User: The target is a WYL domain-containing protein from Pseudomonadota: MSNGPVPTVFEAIVRKRCLRATYNRTDIMLAPHIIYTRHDDLFVDGVVLERDGKPPKELKLGTFKLAGLNGVGLTERNFDANPLFAANDPKYSDAALMAVEA

The starting nanobody is: AVQLQASGGGFVQPGGSLRLSCAASGFTSRIKNTGWFRQAPGKEREFVSAIIPRTGITYYADSVKGRFTISRDNSKNTVYLQMNSLRAEDTATYYCAADLKLRDSSGRYAVTLYWGQGTQVTVSS

In silico complex, binder last:
Amino acid sequence: MSNGPVPTVFEAIVRKRCLRATYNRTDIMLAPHIIYTRHDDLFVDGVVLERDGKPPKELKLGTFKLAGLNGVGLTERNFDANPLFAANDPKYSDAALMAVEA
Amino acid sequence: AVQLQASGGGFVQPGGSLRLSCAASGFTSRIKNTGWFRQAPGKEREFVSAIIPRTGITYYADSVKGRFTISRDNSKNTVYLQMNSLRAEDTATYYCAADLKLRDSSGRYAVTLYWGQGTQVTVSS
Repeated sequence: MSNGPVPTVFEAIVRKRCLRATYNRTDIMLAPHIIYTRHDDLFVDGVVLERDGKPPKELKLGTFKLAGLNGVGLTERNFDANPLFAANDPKYSDAALMAVEA
Repeated sequence: AVQLQASGGGFVQPGGSLRLSCAASGFTSRIKNTGWFRQAPGKEREFVSAIIPRTGITYYADSVKGRFTISRDNSKNTVYLQMNSLRAEDTATYYCAADLKLRDSSGRYAVTLYWGQGTQVTVSS
């Protein structure tokens, strides 16, 4: 589809549901917090909960170019908004499309 | 409080058309990134459509692509969803959502997701 994963990402953010995807040849379980534009490309900032089936040593807010997310699928796993995400971060000003509800 | 007003729902026969609109009350110049979602009884809320104001690029769920058209009228600060060739499975409460750029208590702009009250669309013979 010409939309690619965009509708699924919007739905995941609104419902606070994790995505499964491949990014840089690594399988991730992603809690997407915001979809936004940067230089006319779409990006997602979110917390990776698993890499190749294993939890990371520490949680971080990652930045993912939407075009680099492959095999995006909505999962049954829910997440809560993480304090690592700051809705007032200037990087999102005038760029945000959809963000998690706190 | 800022609220989104979704309107234009109604009863229509299969194959019919409806046009939904979404406007923010008390906030006229700051609607950004409006999307449409719908929820049928007993089902989870699902994505319908979104429009990117800066580029005009539109996105649609597969189930509505080719039948629904999202558009924006910046002069009226209103987003529309034109629904054609309606089917029974389109029956749902339709919600609009917008990211309203509002100042928080510290004076910084924050991304804030607002939902409108839903408007009922019923497609039945």

Expert: None of these binders has been made or tested; all structures and binding effects are predictions.

User: The first trial is binder R54→Y/R108→Y, numbering each chain sequentially. R54 forms a salt bridge with target D40, and R108 rests against target N88. What happens?

Expert: The pair underperforms badly in silico. The tyrosines touch target D94 and P90 instead, apparently poor replacements, though either mutation could be responsible.

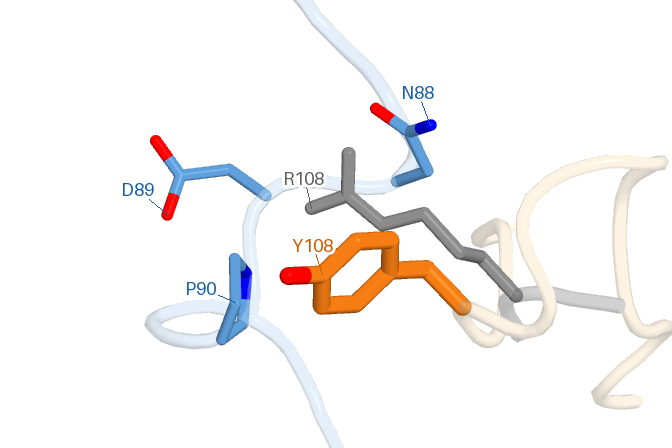
Binder R108→Y (old side chain gray, new orange) beside target N88, D89 and P90 (blue). In every panel, a dashed line is a polar contact in that particular model; a bond that most other predictions lack is treated as absent in the text.

User: What about A110→Y/V111→L in CDR3? A110 touches target A87 and N88; V111 touches target A96 and pairs backbones with A87.

Expert: The predicted effect is negative. Both retain their packing partners, but the backbone hydrogen bond disappears. The bulky tyrosine may displace the loop.

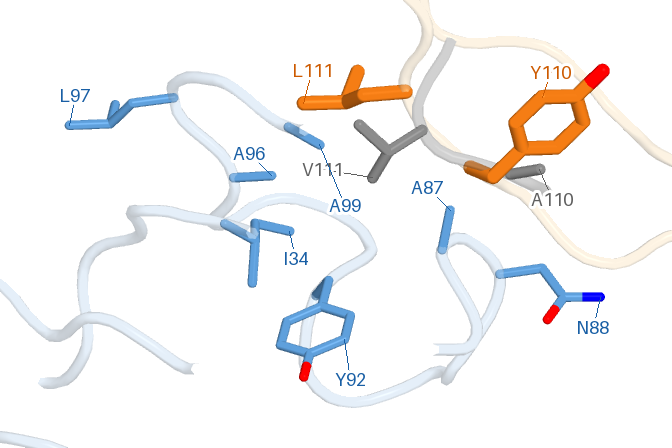
A110→Y/V111→L near target A87, N88 and A96.

User: And Y59→H/Y109→F? Y59 in CDR2 lies against target V6, while Y109 in CDR3 grazes target A87 and N88.

Expert: Binding is much less likely, by the model. No reliable arrangement of the complex emerges, so contacts cannot explain why.

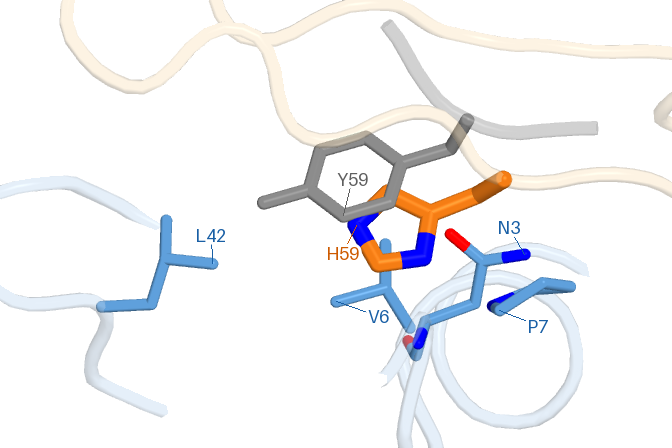
Y59→H with target N3, V6 and P7.

User: How does R54→A/V111→L fare, changing the residues bonded to target D40 and A87?

Expert: It performs about the same in silico. Both bonds vanish, while binder L111 touches target A96, L97 and M98. Those bonds seem dispensable, casting suspicion on the earlier tyrosines.

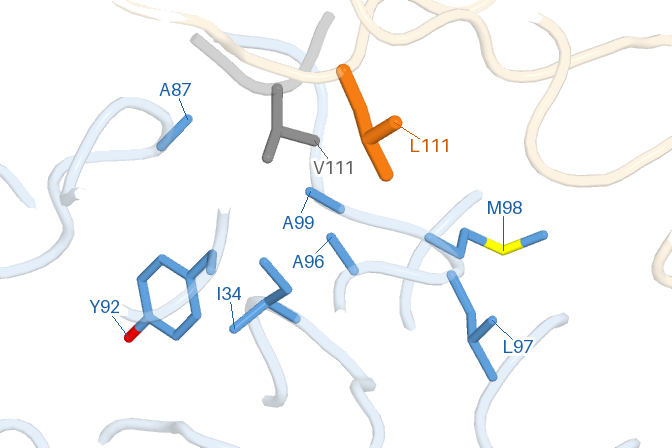
V111→L among target A87, A96, L97 and M98.

User: Next is K32→R/K101→R. K32 in CDR1 brushes target D94, and K101 in CDR3 hydrogen-bonds to target S93.

Expert: This outperforms the starting design in silico and becomes the reference. Binder R32 meets target D94 and bonds to its backbone, while binder R101 forms a salt bridge with it. Engaging this acidic loop residue from two CDRs probably helps.

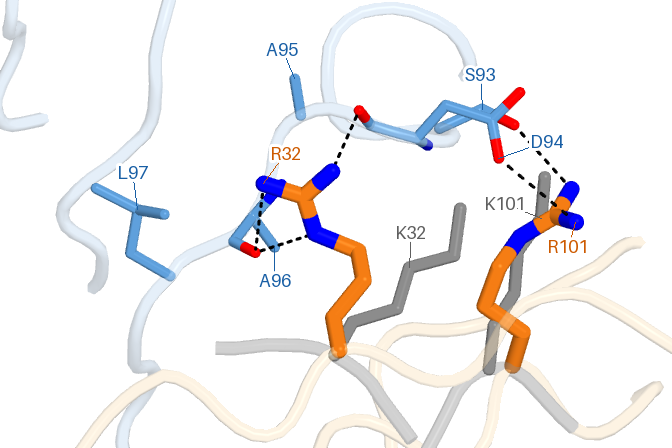
K32→R/K101→R around target S93 and D94.

User: What of N33→T/D99→I? N33 in CDR1 has no stable contact, and D99 in CDR3 only skims target A96.

Expert: The predicted effect is positive, and both mutations join the arginines in the reference. Binder T33 hydrogen-bonds to the backbone of target L97, and binder I99 nestles against target A96 and M98. That nonpolar patch plausibly suits isoleucine better than a carboxylate, though neither mutation is isolated.

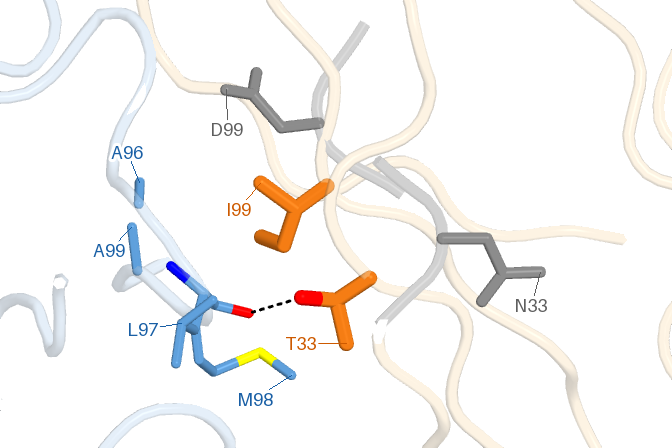
N33→T/D99→I beside target A96, L97 and M98.

User: And S106→R/V111→T? S106 hardly reaches target N88; V111 bonds to target A87 and touches its Y92 and A96.

Expert: This is expected to hurt. Binder R106 finds no steady partner, and T111 keeps the backbone bond but loses target Y92. Neighboring contacts with target N88 also go, suggesting a disturbed CDR3.

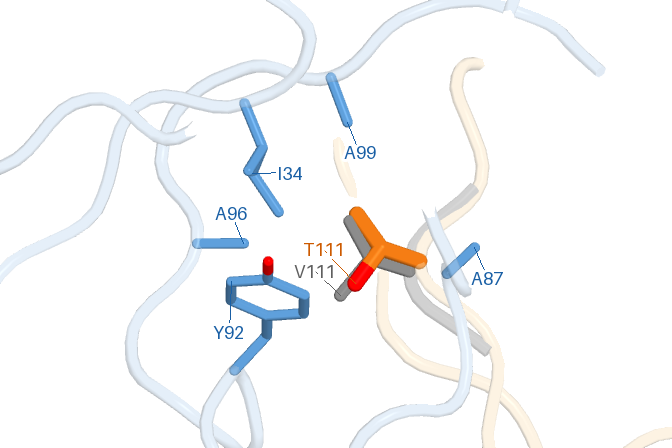
V111→T near target A87, Y92 and A96.

User: What about I52→R/Y59→W in CDR2? I52 touches target L97, and Y59 now spans target N3, V6, P7 and F10.

Expert: Predicted binding is essentially unchanged, so the reference stays. Binder R52 keeps target L97 and bonds to the target's A96 backbone; the tryptophan covers target V6, F10 and L97. Lost contacts with target N3 may offset these gains.

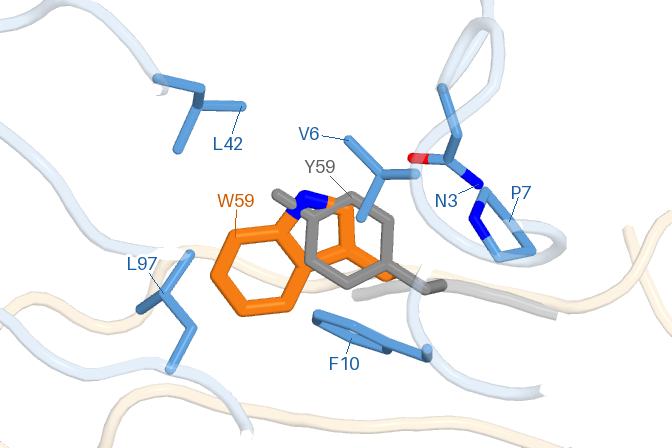
Y59→W with target V6, F10 and L97.

User: Then T58→N/Y59→N? Beside that same tyrosine, T58 makes a backbone hydrogen bond with target N3.

Expert: The predicted effect is strongly negative. Binder N58 loses contact, and N59 retains only target V6. A small polar amide probably covers this hydrophobic helix poorly.

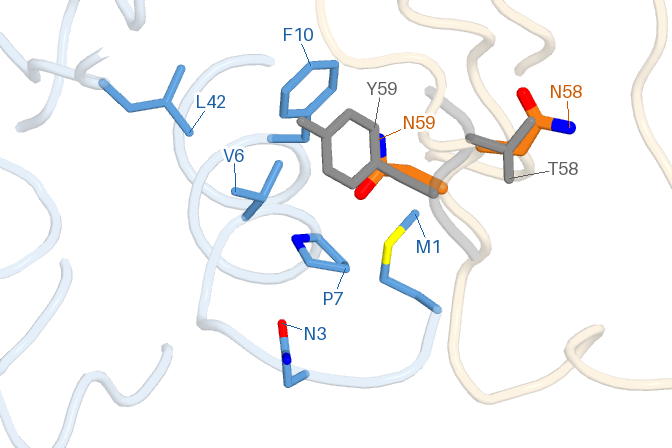
T58→N/Y59→N beside target N3, V6, P7 and F10.

User: How about T33→M/D104→H? T33 bonds to the target's L97 backbone, and D104 in CDR3 to target N88.

Expert: It greatly underperforms the reference in silico. Both hydrogen bonds go. The methionine reaches target F10 and M98, but binder A50 and I99 lose contacts, which suggests crowding.

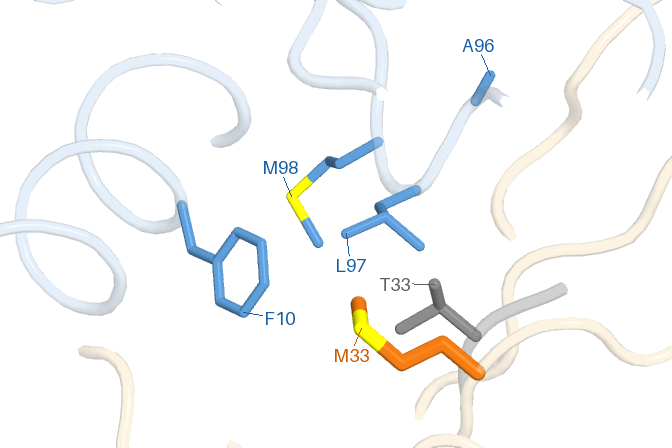
T33→M among target F10, L97 and M98.

User: And Y59→T/R101→Y? Y59 covers the target helix, while R101 touches target S93 and pairs with its D94.

Expert: By the model, this is less likely to bind. Binder Y101 hydrogen-bonds along the target backbone between Y92 and A96, but binder T59 scarcely reaches the helix. The new bonds apparently cannot repay the lost packing and charge.

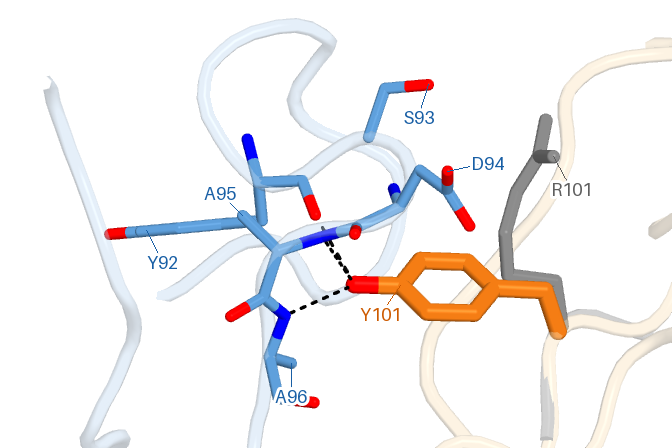
R101→Y along target Y92 through A96.

User: Next, T33→L/A110→P. T33 bonds to target L97, and A110 sits against target A87 and N88.

Expert: These mutations are expected to hurt considerably. Leucine trades the hydrogen bond for contact with target F10, and proline only brushes alanine's partners. Binder A50 and I99 lose contacts as with methionine, again suggesting crowding; proline may also distort CDR3.

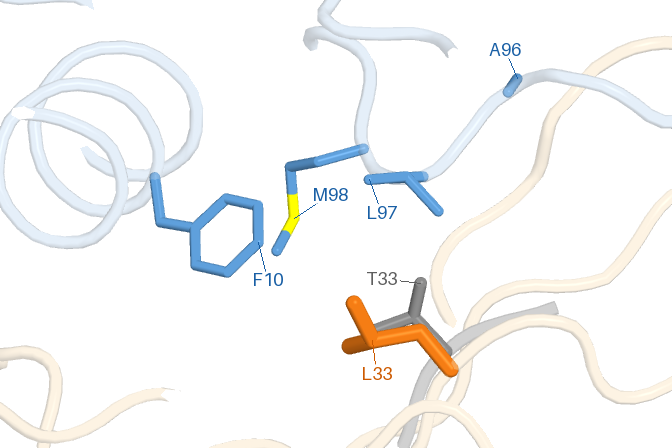
T33→L near target F10, A96 and L97.

User: What does Y59→V/A110→F do, replacing the tyrosine on the target helix and the alanine against target A87 and N88?

Expert: It makes binding far less likely, by the model. Valine misses target F10; phenylalanine keeps alanine's partners, but binder R108 leaves target N88. Short reach at one site and excess bulk at the other could both matter.

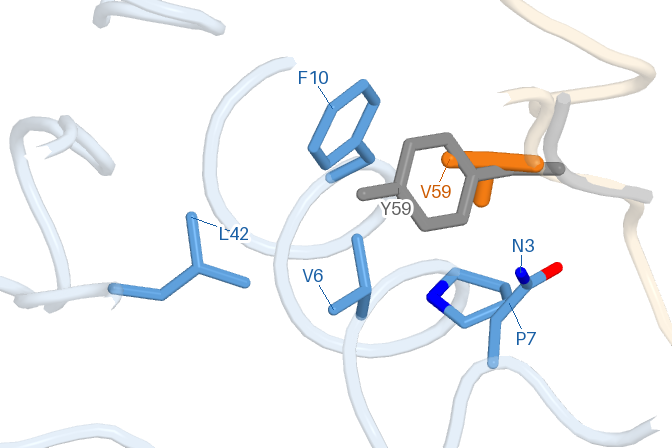
Y59→V with target V6, P7 and F10.

User: And R32→N/Y59→I? In the reference, R32 forms a salt bridge with target D94, and Y59 touches target N3, V6, P7 and F10.

Expert: The predicted effect is neutral. Asparagine bonds to the backbones of target S93 and A96, perhaps compensating for the salt bridge. Isoleucine retains target V6, P7 and F10, so hydrophobic reach may matter more than an aromatic ring.

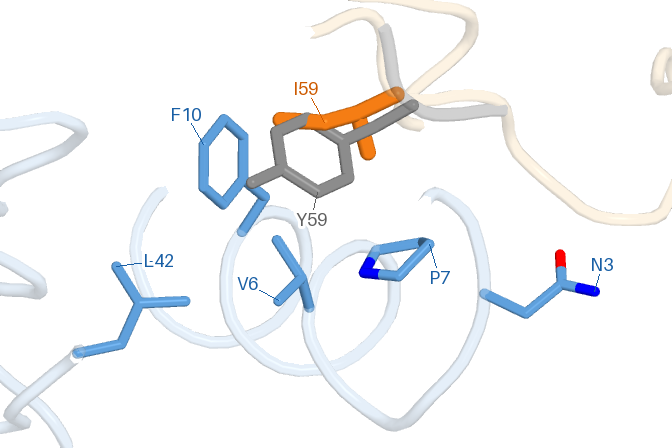
Y59→I beside target V6, P7 and F10.

User: How does R101→K/A110→T compare? R101 engages target S93 and D94; A110 contacts target A87 and N88.

Expert: It roughly matches the reference in silico. Lysine preserves the salt bridge, and threonine hydrogen-bonds to the target's A87 backbone. Either positive side chain seems adequate in this setting.

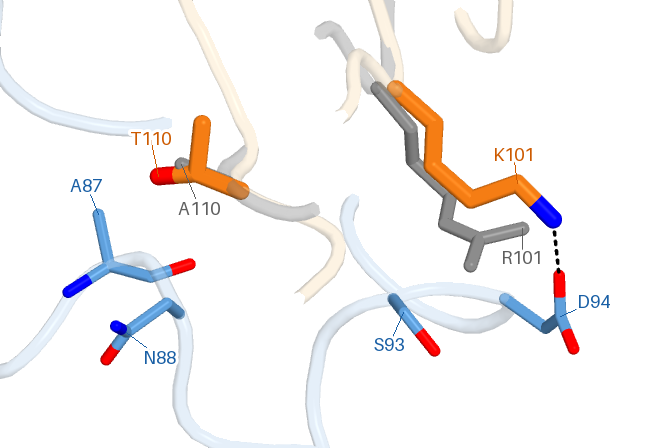
R101→K/A110→T near target A87, N88, S93 and D94.

User: What about R54→K/D104→E? R54 now just grazes target D94, while D104 bonds to target N88.

Expert: This is expected neither to help nor to hurt. Lysine has no lasting contact, and glutamate keeps the bond to target N88, so these conservative mutations probably sacrifice little.

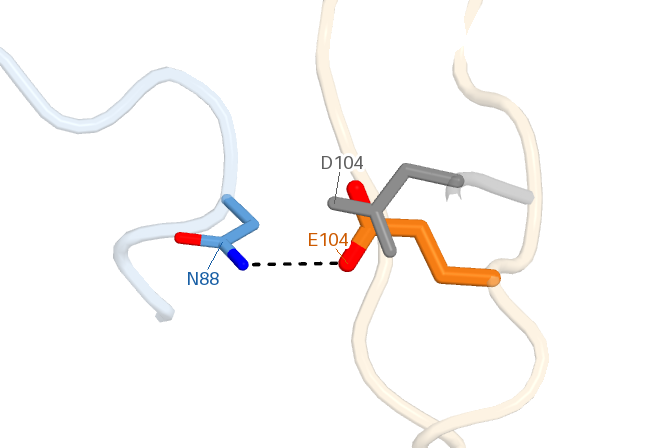
D104→E beside target N88.

User: And R32→H/A110→V, where R32 pairs with target D94 and A110 touches target A87 and N88?

Expert: Binding is about as likely, by the model. Histidine touches target D94 and bonds to the target's S93 backbone, while valine keeps alanine's contacts. Binder R30 takes over the salt bridge, possibly cushioning the change.

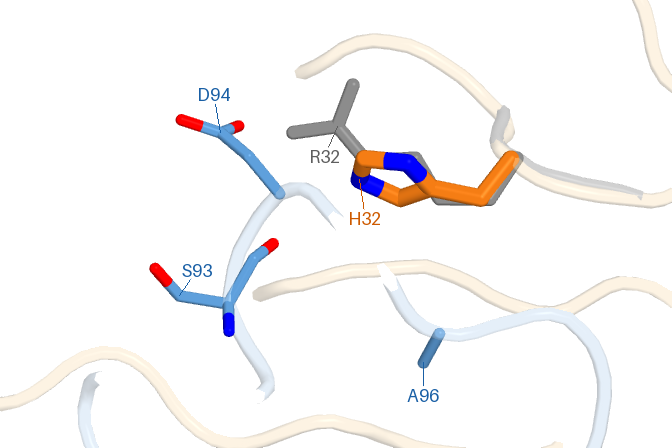
R32→H with target S93, D94 and A96.

User: What happens with T33→V/Y59→V? T33 bonds to the target's L97 backbone, and Y59 covers the target helix through F10.

Expert: It underperforms by a wide margin in silico. Binder V33 touches target L97 but lacks a hydroxyl to bond with, and binder V59 again misses target F10. Either loss could explain the drop.

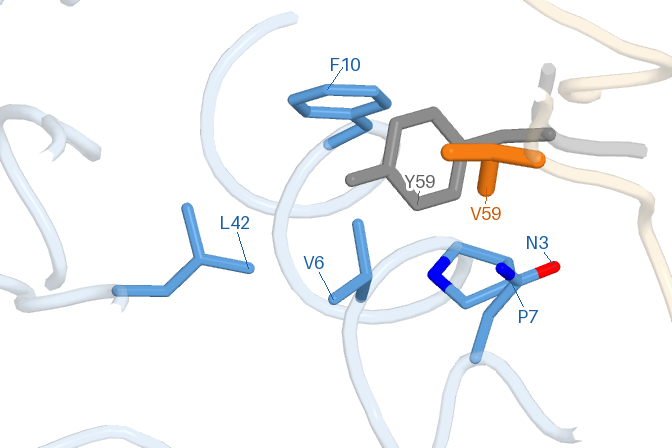
Y59→V near target N3, V6, P7 and F10.

User: Which design comes out best, and what does this target want?

Expert: The design carrying K32→R/N33→T/D99→I/K101→R far outperforms the start in silico, with a confidently predicted interface: AVQLQASGGGFVQPGGSLRLSCAASGFTSRIRTTGWFRQAPGKEREFVSAIIPRTGITYYADSVKGRFTISRDNSKNTVYLQMNSLRAEDTATYYCAAILRLRDSSGRYAVTLYWGQGTQVTVSS

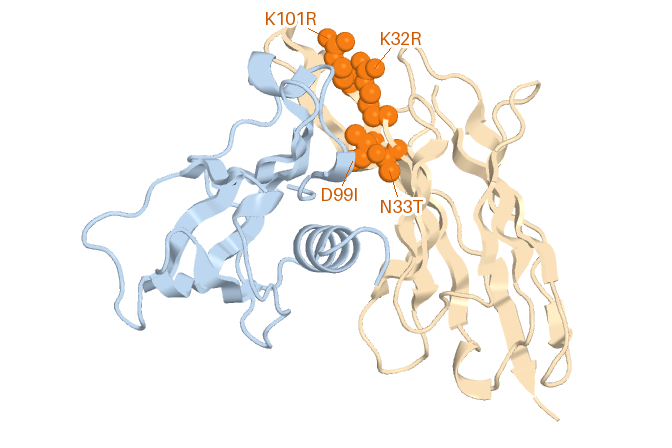
The final complex, with the target pale blue, the binder pale orange and mutated side chains as orange spheres.

Because mutations come in pairs, individual preferences are inferences. Against target A96 to M98, the predictions favor a small hydrogen-bonding threonine at binder 33 and nonpolar isoleucine at 99. Around target D94, they favor arginine or lysine at binder 101 and a hydrogen-bond donor at 32. Binder 59 suits a hydrophobic side chain that reaches target F10: tyrosine, tryptophan or isoleucine.

Near target A87 and N88, the favored designs have an acidic residue at binder 104, a compact one at 110 and a nonpolar one at 111. The unmutated framework also contributes, with binder F37, F47 and W115 on the target's F10, V14 and M98 patch, and binder E44 pairing with target R15 and R17.

The predictions disfavor designs with methionine, leucine or valine at binder 33; histidine, asparagine, threonine or valine at 59; and aromatics or proline at 110.